Engineer: The target is the thiamine biosynthesis protein ThiS from Aquabacterium, and the binder is a nanobody against a site made of helices, a strand and neighboring loops.

Target sequence: MPASAGGRHPFTRQDHVMSHSDELTIHTDRGPLTLRAGSTLADAVDLVLAGTDRDPASVATAVNGGFVPRDARARHVLADGDAVLCFSPITGG

Starting nanobody: QVQLQESGGGLVQAGGSLRLSCAVSGISSSTYNAYWYRQAPGKQRELVAIIISTGQTFYADSAKGRFTISRDNTKNTVYLQMDNLKPEDTAVYYCNARGGSDAYWGQGTQVTVSS

Here is the predicted structure of the unmutated complex.
Amino acid sequence: MPASAGGRHPFTRQDHVMSHSDELTIHTDRGPLTLRAGSTLADAVDLVLAGTDRDPASVATAVNGGFVPRDARARHVLADGDAVLCFSPITGG
Amino acid sequence: QVQLQESGGGLVQAGGSLRLSCAVSGISSSTYNAYWYRQAPGKQRELVAIIISTGQTFYADSAKGRFTISRDNTKNTVYLQMDNLKPEDTAVYYCNARGGSDAYWGQGTQVTVSS
């Protein structure tokens, strides 16, 4: 299957084989992400910003159009189909 | 107070292996995502690997297939197993833990790969 070709996906599961019953898919600025059930908004933000020079503390976040403050991200458990958006704060500019 | 202490760096010949450790204290093992970054002289710091709260792992292209990030929650320790090392892997390696809005960094450990 496609996992043998490098560079197709920014993230791989080479170290873990996930059961599909344990998975959820979220939609982000970098496209869909497949995560293990129980993953949080903090996890998603970290992955969206990984490898960039953007700091998770420097962005605002929304899930399904609802703002989630930075200090709540680690407690916000994601659901399958969630839309996760990261924004640059206008006032922090 | 939160502290991260890296260890396991050193001098190794190309093709060799090293295992880096990052001992974490002051926060619970279930409350943070962990990263390894590296920075070579004169270069920008770059991401190597991520392990998130559920244990799922992700790798930069330069590390994929050669490096393995892992964690032992009972010891509150994060590891980076580095195999088939190349001179281009020479860098200071940093452990980073992020829990919500907080980020914590270790002081780094030097890895030097000779040809």
């Amino acid at each position: 299957m496609p996992a043998s070709a490098g560079g197709r996906h920014p993230f791989t599961r080479q170290d873990h084989v996930m059961s599909h019953s344990d998975e959820l898919t979220i939609h982000t600025d970098r496209g869909p992400l497949t995560l293990r059930a129980g993953s949080t908004l903090a996890d998603a933000v970290d992955l969206v910003l990984a490898g960039t020079d953007r700091d998770p503390a420097s962005v605002a976040t929304a899930v399904n159009g609802g703002f989630v403050p930075r200090d709540a991200r680690a407690r916000h458990v994601l659901a399958d189909g969630d839309a996760v958006l990261c924004f640059s704060p206008i006032t922090g500019g | 107070q939160v502290q991260l202490q890296e260890s396991g760096g050193g001098l190794v010949q190309a093709g060799g292996s090293l295992r880096l450790s990052c001992a974490v204290s002051g926060i619970s093992s279930s409350t943070y995502n962990a990263y390894w970054y590296r920075q070579a002289p004169g270069k920008q710091r770059e991401l190597v690997a991520i392990i998130i709260s559920t244990g799922q792992t992700f790798y930069a292209d330069s590390a994929k297939g050669r490096f393995t990030i892992s964690r032992d929650n009972t010891k509150n320790t994060v590891y980076l197993q580095m195999d088939n090392l190349k001179p281009e892997d020479t860098a200071v390696y940093y452990c980073n833990a992020r829990g919500g809005s907080d980020a914590y960094w270790g002081q780094g450990t030097q890895v030097t790969v000779s040809s």

What holds them together?

Analyst: All structures and outcomes here are computed predictions, not measurements. Numbering runs sequentially along each chain, not by an antibody scheme.

The binder's Asn33, Tyr35 and Ser53 hydrogen-bond to an acidic helical patch, target Asp43 and Asp46. Beside it, binder Ile50, Ile52 and Phe58 cover target Leu47. Binder Thr54 and Gln56 meet the strand, while Arg98 pairs with target Asp55. Each step mutates the best nanobody so far, called the reference.

Engineer: Gly100 in CDR3 has no steady target contact. Should I prioritize Gly100Phe?

Analyst: No particular reason to; predicted binding is about unchanged. The ring rests on target Ala74, while the binder's framework Leu47 loses contact with target Gly51, so gain and loss may cancel. The starting design remains the reference.

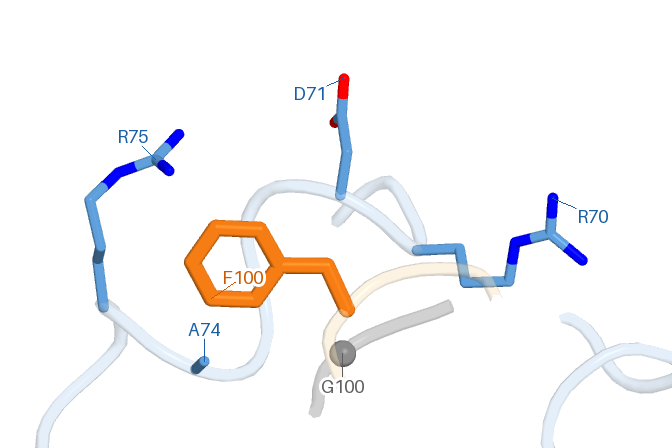
Gly100Phe is shown with the old residue in gray, the new in orange, and target Arg70, Asp71, Ala74 and Arg75 in blue. Each close-up shows one of several predicted models, with close polar atoms joined by dashes; the description keeps to bonds found in a majority of the models.

Engineer: Phe58 in CDR2 lies against target Leu47. Is Phe58Tyr likely to hurt the interaction?

Analyst: Yes, it is predicted to hurt, and no reliable bound arrangement emerges. The added hydroxyl may be unwelcome in a hydrophobic contact.

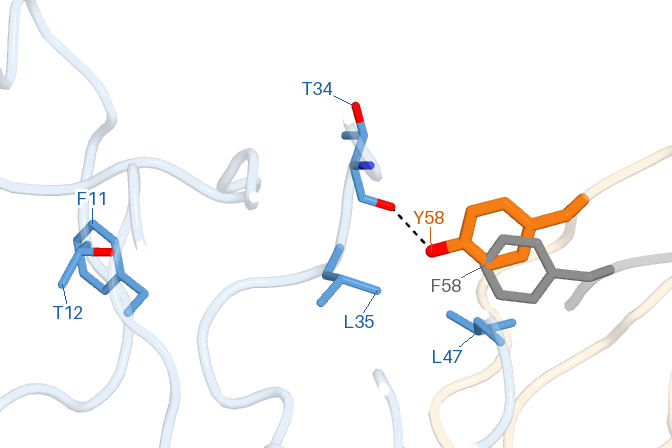
Phe58Tyr is shown with target Thr34, Leu35 and Leu47.

Engineer: Its neighbor Tyr59 makes no lasting target contact. Which way does binding move with Tyr59Met?

Analyst: Sharply downward in the prediction, with the binder's placement uncertain. The contacts don't explain this; perhaps the ring supports the nanobody's own structure.

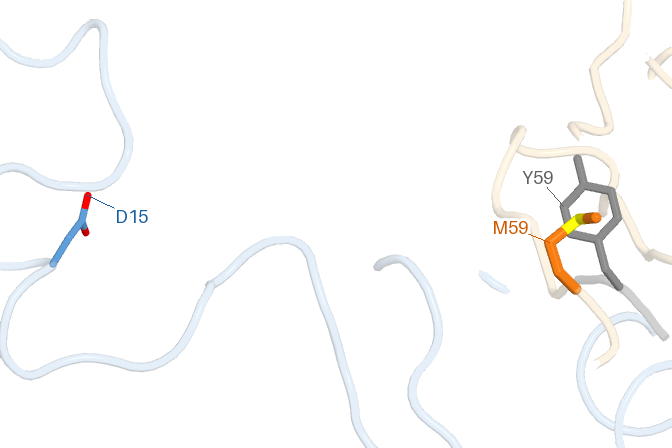
Tyr59Met is shown with target Asp15.

Engineer: Ser101 in CDR3 touches target Arg70. Does Ser101Tyr deserve priority?

Analyst: Not particularly; expected binding stays about the same. Tyrosine meets the same arginine, so its extra bulk seems to add little. The reference keeps serine.

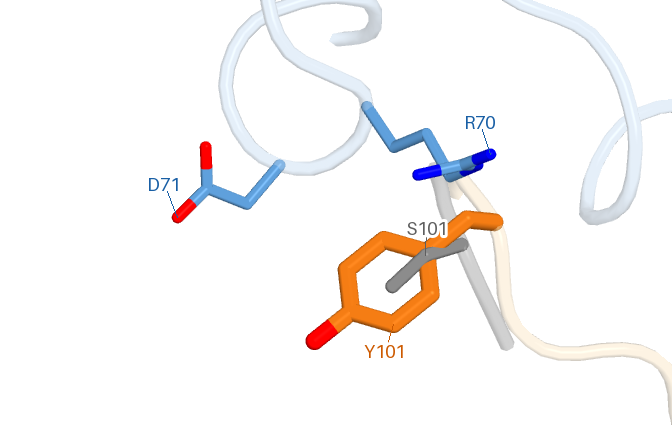
Ser101Tyr is shown with target Arg70 and Asp71.

Engineer: Ser53 in CDR2 hydrogen-bonds to target Asp43. Would Ser53Lys harm the interaction?

Analyst: Yes, predicted binding weakens, and the complex has no dependable geometry. Lysine complements aspartate's charge, but is probably too long to replace a short hydroxyl contact.

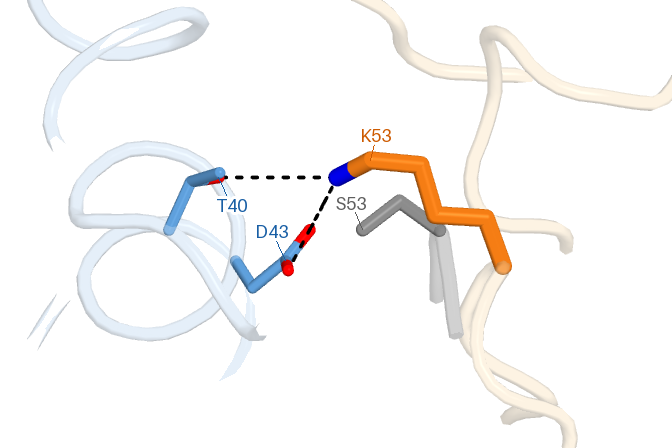
Ser53Lys is shown with target Thr40 and Asp43.

Engineer: Arg98 in CDR3 forms a salt bridge with target Asp55 and leans on target Pro56. What is the direction for Arg98Tyr?

Analyst: Downward: modelled binding deteriorates greatly, leaving no convincing pose. A neutral ring cannot form that salt bridge, which likely matters on so acidic a surface.

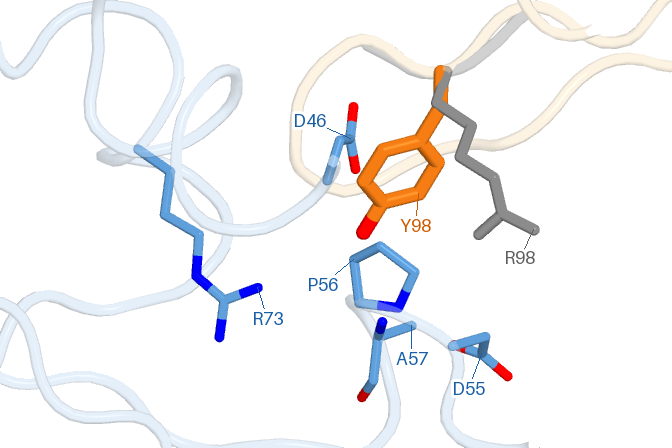
Arg98Tyr is shown with target Asp46, Asp55 and Pro56.

Engineer: The binder's Gly55 in CDR2 only grazes target Arg36. Should I prioritize Gly55Asp?

Analyst: Yes; predicted binding rises, and this becomes the reference. The aspartate also just brushes that arginine, so direct contacts don't explain the gain. Longer-range attraction between the opposite charges is one possibility.

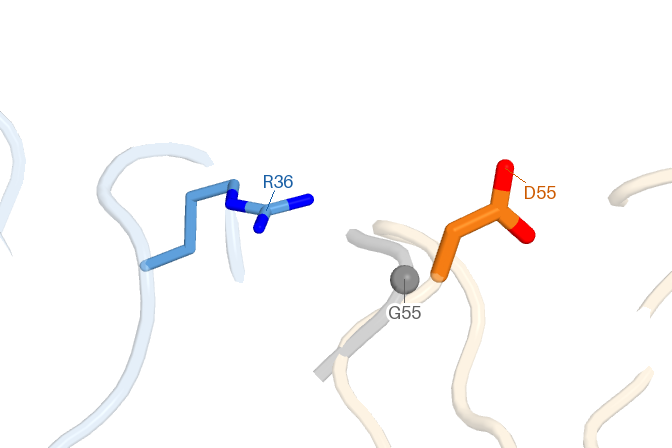
Gly55Asp is shown with target Arg36.

Engineer: With Gly55Asp carried forward, binder Tyr59 still has no steady partner on the target. Is Tyr59His likely to hurt?

Analyst: Yes, it is expected to. Histidine finds no steady partner either, so the cause is unclear. Together with methionine, it suggests a structural role that tyrosine fills better.

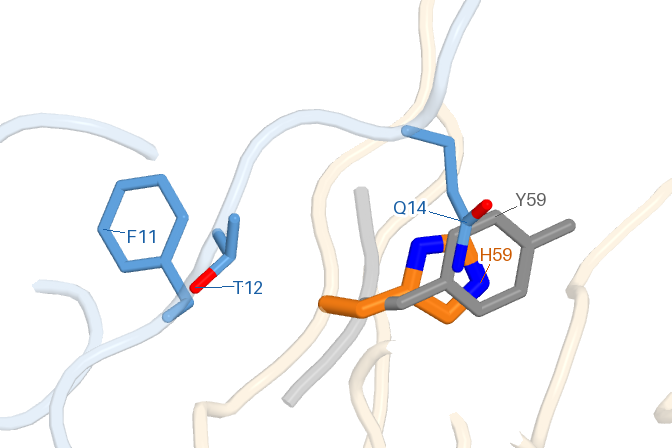
Tyr59His is shown with target Phe11, Thr12 and Gln14.

Engineer: Phe58Leu replaces the ring resting on target Leu47. Which direction does this step take?

Analyst: Downward: computed binding deteriorates. Leucine keeps that contact, but the binder shifts, with its Asn33 now pressing on target Asp46 and its Ile50 on target Ala50. Added contacts need not mean a better fit. Phenylalanine's nonpolar ring apparently suits this spot better than either leucine or tyrosine.

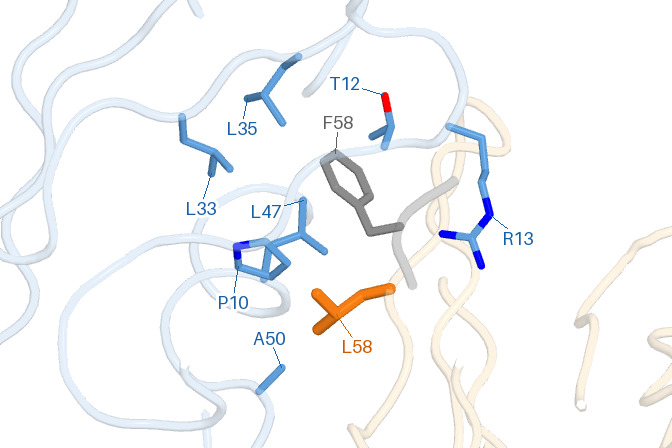
Phe58Leu is shown with target Leu33, Leu35, Leu47 and Ala50.

Engineer: Ile50 in CDR2 also sits against target Leu47. Should Ile50Trp be a priority?

Analyst: No, deprioritize it; predicted binding falls steeply, and the nanobody cannot be placed with confidence. Tryptophan is hydrophobic but probably too bulky for this cluster.

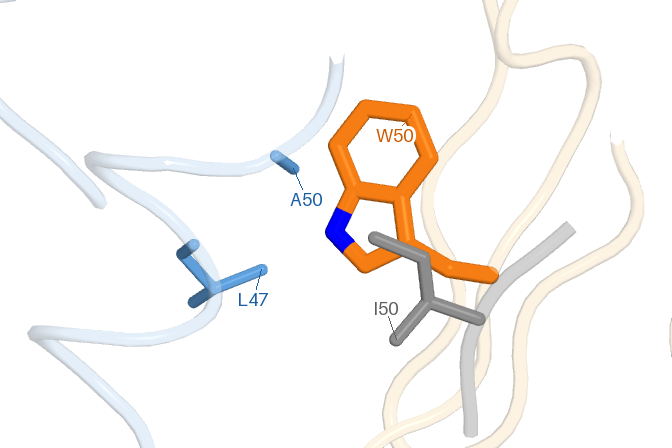
Ile50Trp is shown with target Leu47 and Ala50.

Engineer: Ile52 in CDR2 contacts target Asp43 and Leu47. Would Ile52Leu hurt?

Analyst: Yes, the modelled interaction weakens. Leucine retains only target Leu47. Binder Ser53 also loses a hydrogen bond to target Asp43, and binder Thr54 its packing against target Arg36. Simply moving a side-chain branch seems to disturb the adjoining loop.

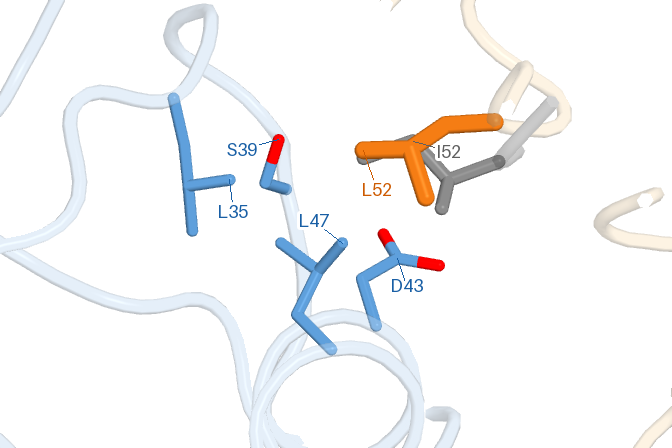
Ile52Leu is shown with target Leu35, Ser39, Asp43 and Leu47.

Engineer: Ile52Trp replaces that same isoleucine against target Asp43 and Leu47. Which way does binding go?

Analyst: Far downward, by prediction, with no trustworthy pose. Given the leucine result, this space appears to select for both size and shape.

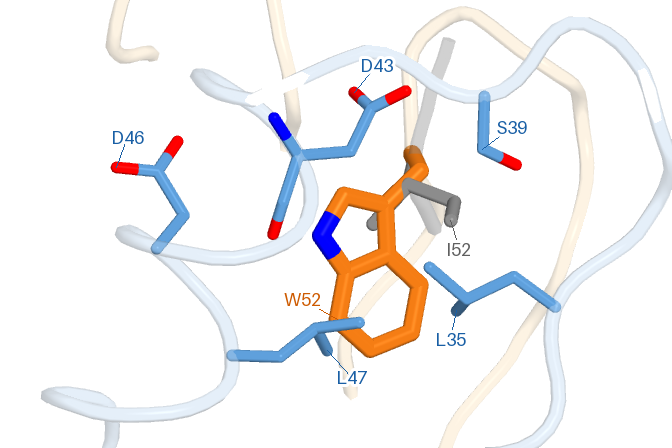
Ile52Trp is laid onto the reference pose, with target Leu35, Asp43, Asp46 and Leu47.

Engineer: In the reference, binder Ser53 holds target Asp43 through backbone and side-chain hydrogen bonds. Is Ser53Tyr worth prioritizing?

Analyst: No; expected binding drops heavily, and the bound arrangement is unresolved. Tyrosine retains a hydroxyl, but its ring probably carries that group too far out.

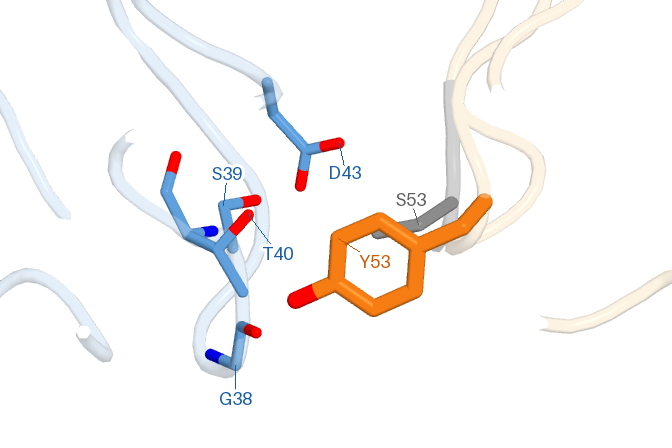
Ser53Tyr is laid onto the reference pose, with target Gly38, Ser39, Thr40 and Asp43.

Engineer: Thr54 in CDR2 nestles against target Arg36 and makes a backbone hydrogen bond to it. Is Thr54Ser likely to do harm?

Analyst: Yes, the predicted harm is large, and no clear pose emerges. Serine lacks only a methyl group, which may supply packing or steady the loop.

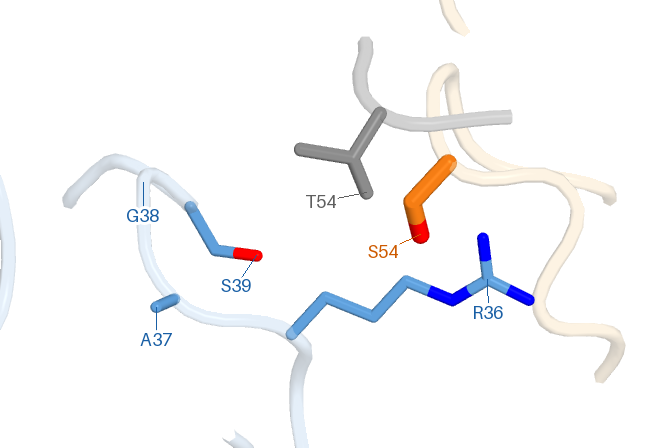
Thr54Ser is shown with target Arg36, Ala37, Gly38 and Ser39.

Engineer: Tyr35 in CDR1 lies against target Asp46 and hydrogen-bonds to it. What direction does Tyr35Lys give?

Analyst: Upward: predicted binding improves greatly, and the mutation joins Gly55Asp in the reference. Lysine forms a salt bridge with target Asp46. The pose shifts, letting binder Thr54 touch target Gly38 and Ser39 and hydrogen-bond to the latter. Both the charge pairing and the closer loop fit plausibly contribute.

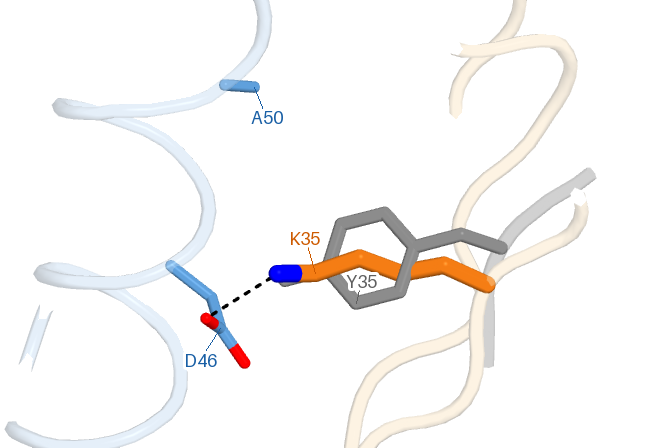
Tyr35Lys is shown with target Asp46 and Ala50.

Engineer: Lys35Pro replaces the lysine now paired with target Asp46. Should I prioritize it?

Analyst: No; computed binding falls. Proline makes no steady target contact. Binder Arg98 gains packing against target Asp46, but binder Ser53 loses its backbone bond to target Asp43, and binder Thr54 loses its contact with target Gly38 and hydrogen bond to target Ser39. The salt bridge may therefore help seat CDR2, though proline could also distort the backbone.

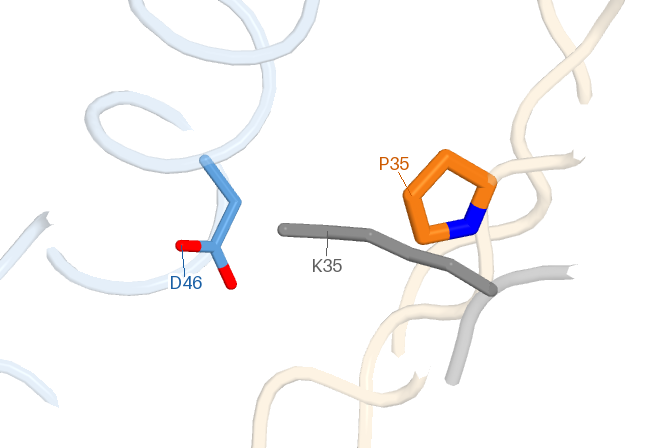
Lys35Pro is shown with target Asp46.

Engineer: The reference's Ser53 still bonds to target Asp43 through backbone and side chain. Would Ser53Asn hurt the interaction?

Analyst: Yes, it is predicted to. Asparagine scarcely contacts that aspartate, and binder Thr54 loses its hold on target Gly38 and Ser39. As with lysine and tyrosine, the ability to donate a hydrogen bond seems insufficient without serine's compactness.

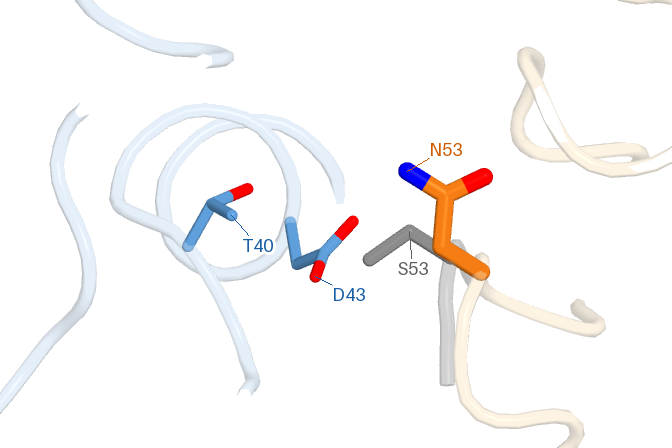
Ser53Asn is shown with target Thr40 and Asp43.

Engineer: Which design comes out best overall?

Analyst: Tyr35Lys/Gly55Asp, with far better predicted binding than the start and a confidently modelled interface. Its Arg98 forms salt bridges with both Asp46 and Asp55 of the target.

Final sequence: QVQLQESGGGLVQAGGSLRLSCAVSGISSSTYNAKWYRQAPGKQRELVAIIISTDQTFYADSAKGRFTISRDNTKNTVYLQMDNLKPEDTAVYYCNARGGSDAYWGQGTQVTVSS

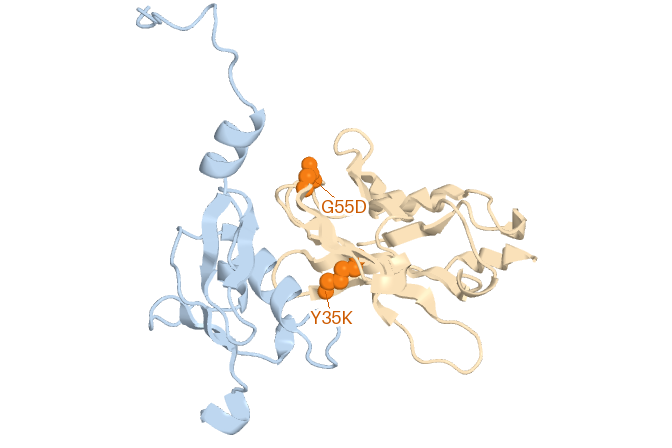
The whole complex is shown with the target pale blue, the binder pale orange and the Tyr35Lys/Gly55Asp side chains as orange spheres.

Engineer: What does this target want from a binder?

Analyst: The predictions favor positive charge, from binder Lys35 and Arg98, facing target Asp46 and Asp55. At target Asp43 they favor compact hydrogen bonding from binder Ser53. Binder Asn33 also bonds to the acidic helix, though no mutation probes it.

Around target Leu47, they favor the closely fitted hydrophobic side chains of binder Ile50, Ile52 and Phe58. Along the target's strand and adjoining loop, binder Thr54 appears to need its methyl group, and the untested Gln56 bonds to the target backbone. Aspartate is preferred over glycine at binder position 55, near target Arg36.

On the binder, the predictions argue against extra bulk at 50, 52 or 53, removing the charges at 35 or 98, and replacing Tyr59 merely because it lacks a steady contact. Even conservative swaps at 52, 54 and 58 are disfavored, so keep those shapes intact.